Mutating an antibody Fv against ribonuclease P protein component 2

The target is ribonuclease P protein component 2: MMRKLKTLPPTLRDKNRYIAFEIISDGDFTKDEVKELIWKSSLEVLGETGTAIVKPWLIKFDPNTKTGIVRCDREYVEYLRFALMLVSEFNGKRLIIRTLGVSGTIKRLKRKFLAKYGWK

The starting heavy chain (HC) and light chain (LC), each numbered sequentially, are: VH: EVQLVQSGAEVKKPGSSVKVSCKASGGTFSFSNISWVRQAPGQGLEWMGGIVLLLKHTNYAQKFQGRVTITADESTSTAYMELSSLRSEDTAVYYCARRFGLSGDNYHPSWGQGTLVTVSS VL: NFMLTQPHSVSESPGKTVTISCTRSSGDDGRFFVYWYQQRPGSAPTTVIYRNDKRPSGVPDRFSGSIDSSSNSASLTISGLKTEDEADYYCQSLDSETASNVFGGGTKLTVL

Folding the sequences together gives this model.
Amino acid sequence: MMRKLKTLPPTLRDKNRYIAFEIISDGDFTKDEVKELIWKSSLEVLGETGTAIVKPWLIKFDPNTKTGIVRCDREYVEYLRFALMLVSEFNGKRLIIRTLGVSGTIKRLKRKFLAKYGWK
Amino acid sequence: EVQLVQSGAEVKKPGSSVKVSCKASGGTFSFSNISWVRQAPGQGLEWMGGIVLLLKHTNYAQKFQGRVTITADESTSTAYMELSSLRSEDTAVYYCARRFGLSGDNYHPSWGQGTLVTVSS
Amino acid sequence: NFMLTQPHSVSESPGKTVTISCTRSSGDDGRFFVYWYQQRPGSAPTTVIYRNDKRPSGVPDRFSGSIDSSSNSASLTISGLKTEDEADYYCQSLDSETASNVFGGGTKLTVL
């Protein structure tokens, strides 16, 4: 059987949602620090089992603009957004995470919410 | 002050079903992650499944998929585990265990007292 | 899926120190915690260590937990061993792919 393969079947692509976010802080953060603070917030709000179900995963973070993209399970977007809203401090640095928007694809997310920060 | 009180022991015939209750007190029930764990005589602990109440998500061990149903009643702060098509190998003590998703003193699991279910002809 | 392997039994004299190992069979993502439960004969389990190395209120400080990521293992250490510590001990961790709890087979501790 010969066929032209795409990346993922439509049903698998539809299981994810992408959240664009901005870190508001006087301090700077690396991608690794942002991965850890998202993970820690999810654990504290949702627990280990909840985190395994929600599946937060940092896709990309631009330290210059302090903007990024986090993926999660489509059914649990609002729970991850809530956990992110509760973050106030990491490694002695105060911060707020502002949710810029949500989309089913990274392409639409960038166009709608991240283009003004220089994302292509 | 976190307490889990389970329903009493039951004797069942093969092929029937059993429903064990687990009433929780202390803390906010909706933030509970409740697991069901069984222990056959002389054997170790075996996870059967659980419910994350905040997410309304149930998850079952593959071994029990299709035979176990886990539910909860928020108005009575009670979780339930129902096991169908019982066999003699299902003779065990059934435990519920609770932990909260939120950080704090209640992050560690608390265990119910156990419910003996005996399956015999 | 992974397994947690514990020794079947350990024994030691009162006042001494014992360590019970818990080894994960595959893939250490380092993101989820190890828990330790004590079960005395005829009783429900109780938590003695949570989140790798933390003790619930009321658990004596002679109970300690540790992890070794390089060997995919965790350890429960009980110092100043007492006869009331004679029990079965289980480790437990979460399988992050399936959101399933995995228990070790249990270790019978005998205090001679």
């Amino acid at each position: 059987m010969m066929r032209k393969l795409k990346t993922l079947p439509p049903t698998l692509r539809d299981k994810n949602r992408y959240i664009a976010f901005e870190i508001i802080s006087d301090g700077d953060f690396t991608k690794d620090e942002v991965k850890e603070l998202i993970w820690k917030s999810s654990l504290e709000v949702l627990g280990e089992t909840g985190t395994a179900i929600v599946k937060p995963w940092l896709i990309k973070f631009d330290p210059n603009t302090k903007t990024g993209i986090v993926r999660c399970d489509r059914e649990y977007v609002e729970y991850l957004r809530f956990a992110l809203m509760l973050v106030s401090e990491f490694n002695g640095k105060r911060l707020i995470i502002r949710t810029l928007g949500v989309s089913g694809t990274i392409k639409r997310l960038k166009r709608k919410f991240l283009a003004k920060y220089g994302w292509k | 002050e976190v307490q889990l009180v389970q329903s009493g022991a039951e004797v069942k015939k093969p092929g029937s079903s059993v429903k064990v209750s687990c009433k929780a007190s202390g803390g906010t029930f909706s933030f509970s992650n409740i697991s069901w764990v069984r222990q056959a005589p002389g054997q170790g602990l075996e996870w059967m499944g659980g419910i994350v109440l905040l997410l309304k998500h149930t998850n079952y061990a593959q071994k029990f998929q299709g035979r176990v149903t886990i539910t909860a009643d928020e108005s009575t702060s009670t979780a339930y585990m129902e096991l169908s098509s019982l066999r003699s190998e299902d003779t065990a003590v059934y435990y519920c265990a609770r932990r909260f998703g939120l950080s704090g003193d209640n992050y560690h699991p608390s265990w119910g007292q156990g419910t003996l279910v005996t399956v015999s002809s | 899926n992974f397994m947690l392997t514990q020794p079947h039994s350990v024994s030691e004299s009162p006042g001494k120190t014992v360590t019970i190992s818990c080894t994960r069979s595959s893939g250490d993502d380092g993101r989820f915690f190890v828990y330790w439960y004590q079960q005395r004969p005829g009783s429900a389990p109780t938590t003695v260590i949570y989140r790798n190395d933390k003790r619930p209120s009321g658990v004596p400080d002679r109970f300690s937990g540790s992890i070794d990521s390089s060997s995919n293992s965790a350890s429960l250490t009980i110092s100043g061993l007492k006869t009331e510590d004679e029990a079965d001990y289980y480790c437990q961790s979460l399988d992050s792919e399936t959101a399933s709890n995995v228990f070790g087979g249990g270790t019978k501790l005998t205090v001679l």

All structures and binding effects here are computed predictions, not measurements.

If we introduce HC L55G, H57I and G101V with LC S96H, should we expect the binder to improve? No, expect a decline. Glycine gives up the hydrophobic packing of HC L55 against target G50, I53, Y76 and Y79. HC I57 reaches both tyrosines but loses the histidine's hydrogen bond to Y76. HC V101 trades a backbone hydrogen bond with target G47 for packing against V45 and L46, and the LC H96 backbone bonds to target K55. Losing the leucine is a plausible cause, though the mutations cannot be separated. The starting design remains the baseline.

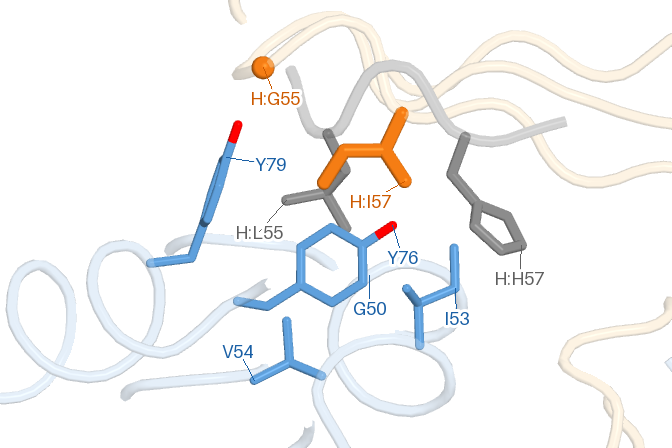
HC L55G and H57I, with old side chains in gray and new ones in orange, lie near target G50, I53, Y76 and Y79 in blue. Each close-up shows one of several predicted models, with close polar atoms joined by dashes; some don't hold up in repeat predictions, and the text doesn't count them.

Suppose you are deciding whether to order the LC A99V and N101W mutant. Should it bind better or worse than the baseline? Better; predicted binding improves. Valine rests against target A52 and I53, which alanine only grazes. Tryptophan replaces an asparagine with no lasting contact, lying against target E48 and hydrogen-bonding to T49. The larger side chains probably cover this helical surface more fully, though neither can take sole credit. Both join the baseline.

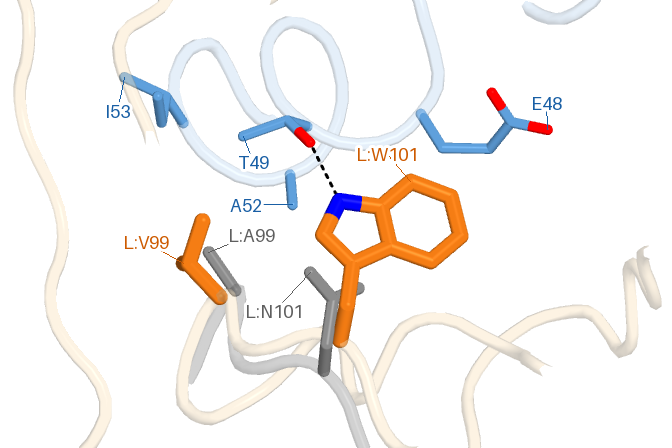
LC A99V and N101W are shown with target E48, T49, A52 and I53.

Does binding survive HC G101T intact? Yes, and it is predicted to improve. In this baseline, glycine only skims target E44, V45 and L46. Threonine packs against the last two and hydrogen-bonds to the V45 backbone, while neighboring HC L102 gains contact with V45. A side chain here seems to fill space that glycine leaves empty. The mutation is kept.

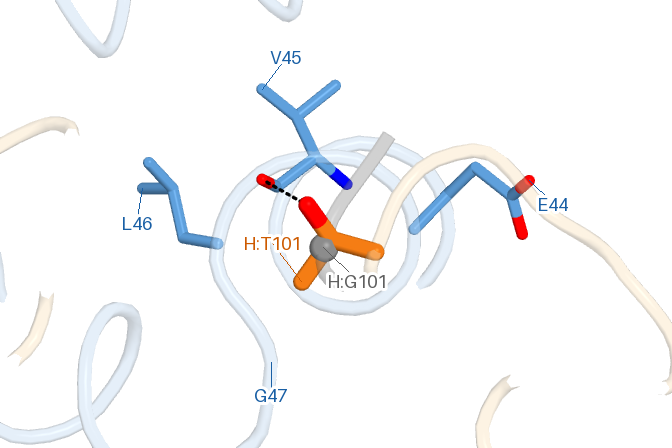
HC G101T is shown beside target E44 through G47.

Is the mutant with HC H57K, R99E, F100V and T101H worse at binding than the baseline? No, it is predicted to be slightly better. HC H101 loses threonine's hydrogen bond but extends its packing from target V45 and L46 to G47, suggesting that the bond is dispensable. HC K57 keeps the contact with target I53, and HC positions 99 and 100 have no steady contact before or after. The small gain belongs to the set, which is carried forward.

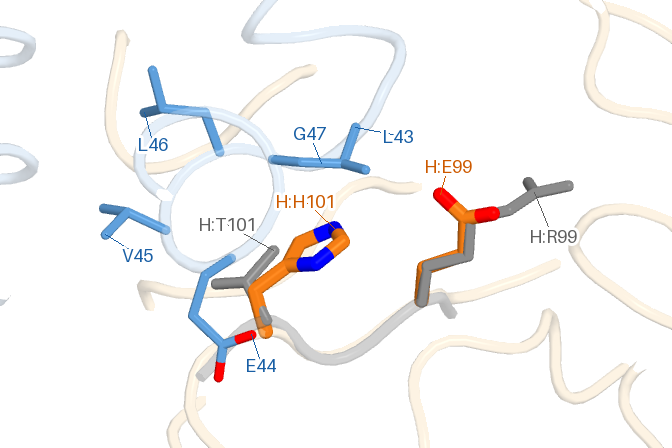
HC T101H and R99E appear with target L43 through G47.

Consider HC L55Y. Does it raise, lower or preserve binding? It lowers predicted binding sharply. Tyrosine meets the same target residues as leucine (L46, G50, I53, V54, Y76 and Y79) and even adds a hydrogen bond to the G50 backbone, so its own contacts do not explain the drop. However, HC N33 loses its hydrogen bond to target L46, and HC V52 loses its packing against target G50. The larger, more polar ring may fit poorly and disturb its neighbors. Leucine stays.

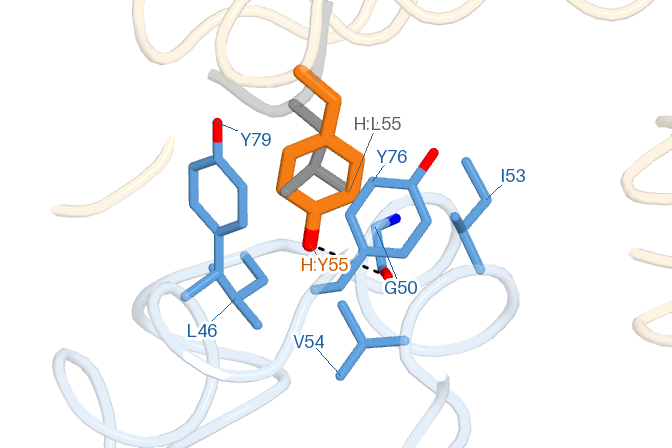
HC L55Y is shown among target L46, G50, I53, V54, Y76 and Y79.

Could HC N33D with H101N weaken the interaction? Unlikely; it is expected to stay similar. HC D33 loses the hydrogen bond to the target L46 backbone, and HC N101 only brushes target V45 through G47, where histidine packs. New salt bridges from LC D29 and E97 to target R3 may compensate. The baseline is unchanged.

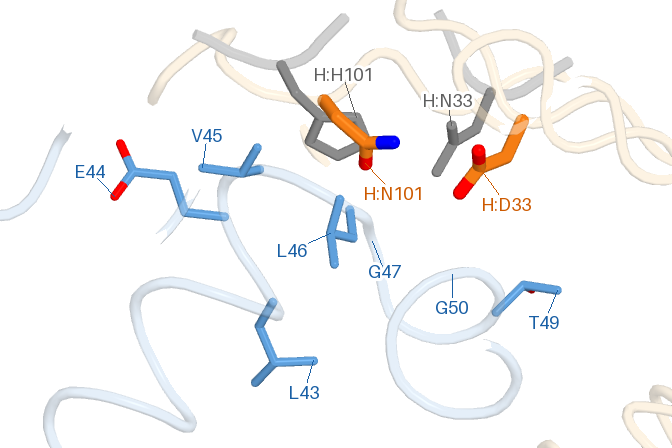
HC H101N and N33D appear with target L43 through G47, T49 and G50.

If we introduce HC N33T, T58A and H108S with LC R31S, should we expect improvement? No, expect no meaningful change. HC T33 gives up the hydrogen bond to the target L46 backbone, but HC H101 forms one instead. LC S31 loses arginine's salt bridge to target E36 and most contact with W39, perhaps offset as LC F32 settles against that tryptophan. HC positions 58 and 108 make no lasting contact either way. None of these mutations is kept.

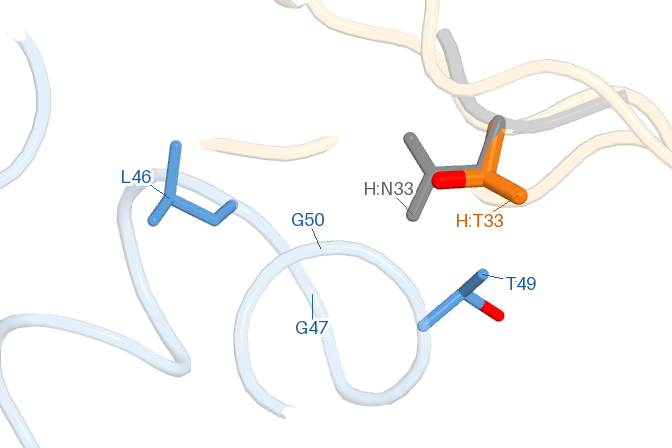
HC N33T is shown with target L46, G47, T49 and G50.

If you order the HC K56G and LC R31S mutant, should it bind better or worse than the baseline? Neither; the prediction is about the same. HC position 56 does not engage the target in either form. LC S31 again loses the salt bridge to target E36 and only grazes W39, suggesting that arginine contributes little there. The baseline stands.

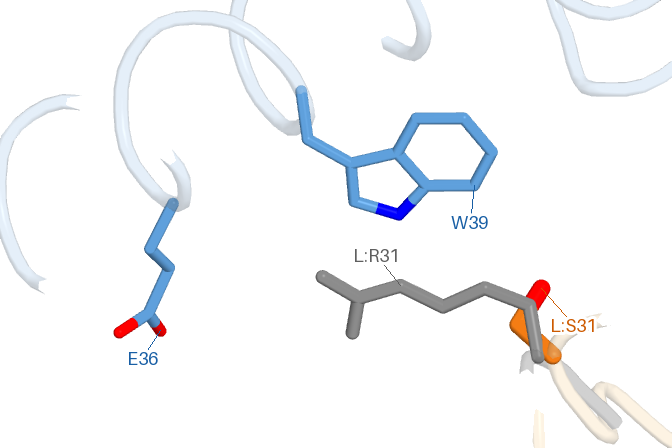
LC R31S is shown with target E36 and W39.

Does binding survive HC H101M and LC F33H intact? Yes, it is predicted to hold. Methionine covers target V45 through G47 as histidine does, so a ring appears unnecessary. LC H33 exchanges phenylalanine's packing against target W39 and L43 for a hydrogen bond to E48, possibly an even trade. Neither mutation is adopted.

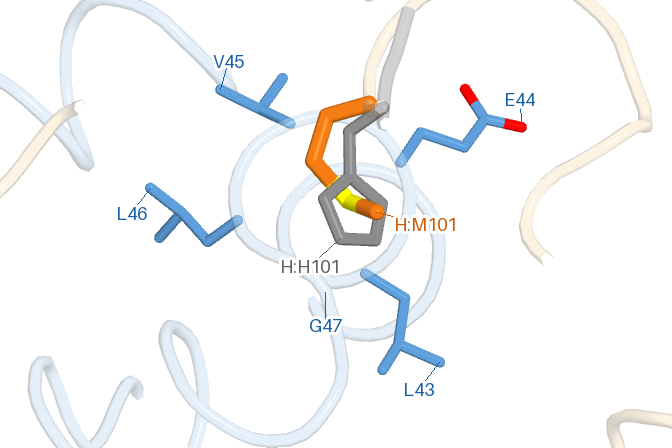
HC H101M appears beside target L43 through G47.

Is the HC Y107L mutant worse at binding than the baseline? No, it is predicted to be equivalent. Tyrosine lies against target E44 and hydrogen-bonds to it, whereas leucine merely brushes target L43. The bond may be worth little because water can also satisfy a glutamate. The baseline keeps tyrosine.

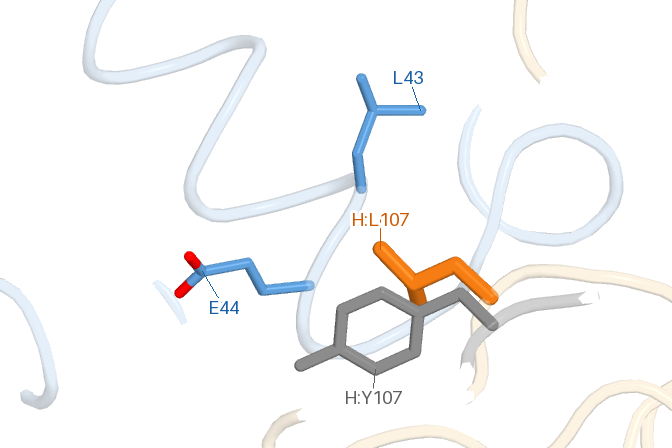
HC Y107L is shown with target L43 and E44.

Consider HC N33T and G104K with LC R31S and F32S. Do they raise, lower or preserve binding? They preserve it, by prediction. HC H101 again takes over the hydrogen bond to target L46 from HC position 33, and LC S31 loses the salt bridge to target E36. The other two sites start without steady contacts, and LC S32 gains only a glancing one with target E48. Nothing is carried forward.

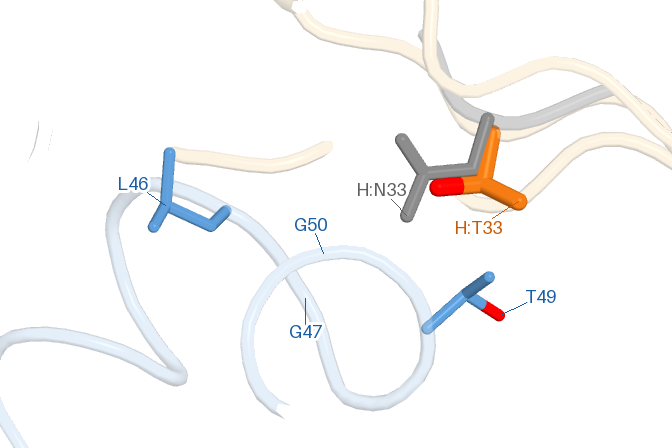
HC N33T appears near target L46, G47, T49 and G50.

Could HC N33T, G104K and H108S with LC R31S weaken the interaction? Unlikely; modelled binding stays similar. The hydrogen bond to target L46 passes to HC H101 once more, which may cushion the loss of asparagine. LC S31 lacks the salt bridge but still rests against target W39, while HC positions 104 and 108 remain unengaged. The baseline stays.

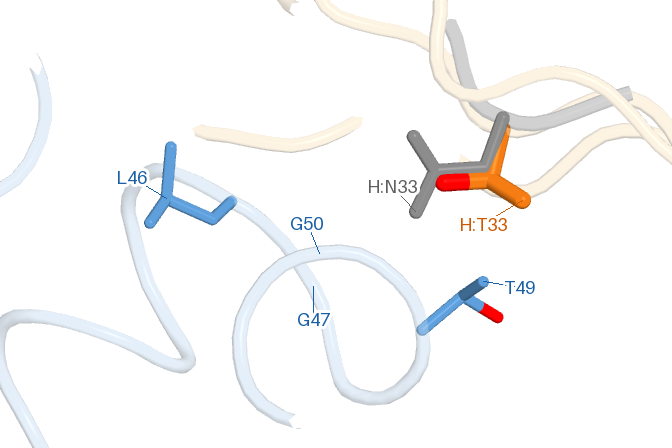
HC N33T is drawn with target L46, G47, T49 and G50.

If we introduce HC L102H and LC R31M, should we expect a better binder? No, expect much the same. HC H102 keeps the backbone hydrogen bond with target E44 but loses leucine's packing against E44, V45 and L86. LC M31 gives up the salt bridge, retains target W39, reaches L5, L43, E48 and T51, and bonds backbone to backbone with target R3. Gains and losses may cancel, and neither mutation is kept.

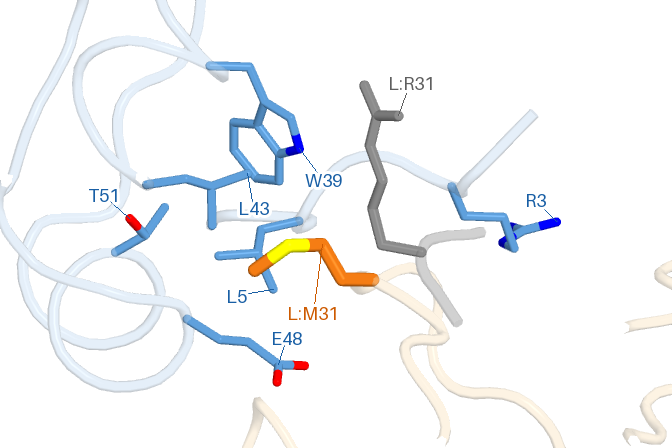
LC R31M is shown with target R3, L5, W39, L43, E48 and T51, with the old binder overlaid on the new pose.

You are weighing an order for the LC Y35N and R51I mutant. Should it bind better or worse than the baseline? Worse; predicted binding drops. LC Y35 grazes target E48 and LC R51 lies against target L43, but neither replacement holds a contact. LC F33 also loses its packing against target L43. Uncovering that leucine, or removing a positive charge near target E48, may be the cost, though neither mutation is tested alone. Both are discarded.

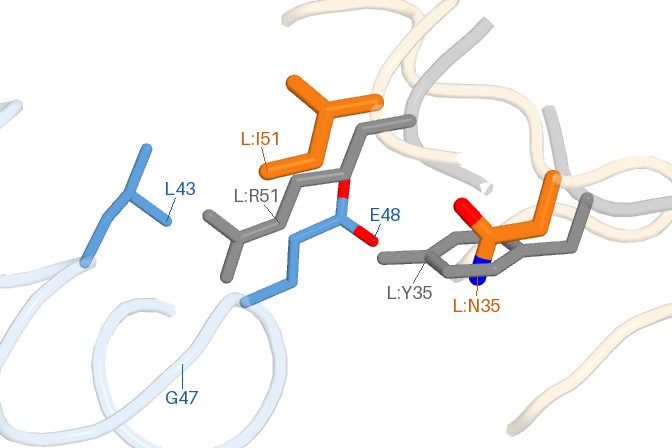
LC R51I and Y35N appear with target L43, G47 and E48.

The best design carries HC H57K, R99E, F100V and G101H with LC A99V and N101W, and is predicted to bind far better than the start: VH: EVQLVQSGAEVKKPGSSVKVSCKASGGTFSFSNISWVRQAPGQGLEWMGGIVLLLKKTNYAQKFQGRVTITADESTSTAYMELSSLRSEDTAVYYCAREVHLSGDNYHPSWGQGTLVTVSS VL: NFMLTQPHSVSESPGKTVTISCTRSSGDDGRFFVYWYQQRPGSAPTTVIYRNDKRPSGVPDRFSGSIDSSSNSASLTISGLKTEDEADYYCQSLDSETVSWVFGGGTKLTVL

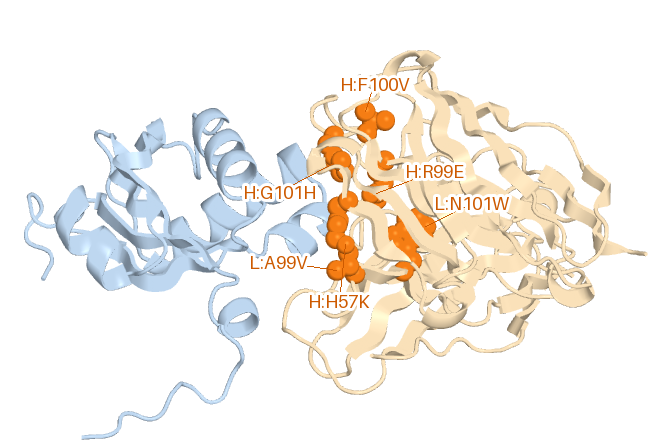
The final complex shows the target in pale blue, the binder in pale orange and the mutated side chains as orange spheres.

The predictions favor close packing along target L43 through V54 and against Y76 and Y79. HC V52, L54 and L55 supply a hydrophobic surface, with leucine strongly preferred to tyrosine at 55. HC position 101 favors a side chain against target V45 and L46: threonine beats glycine, while histidine, methionine and even the looser asparagine are tolerated in combinations. LC V99 and W101 are favored as a pair, although only the valine keeps a clear contact in the final model.

The predictions are permissive at HC 33, 102 and 107 and LC 31 and 33, where contacts can be exchanged with little effect. They argue against removing or enlarging the HC L55 side chain, and against replacing LC Y35 and R51 together with shorter residues.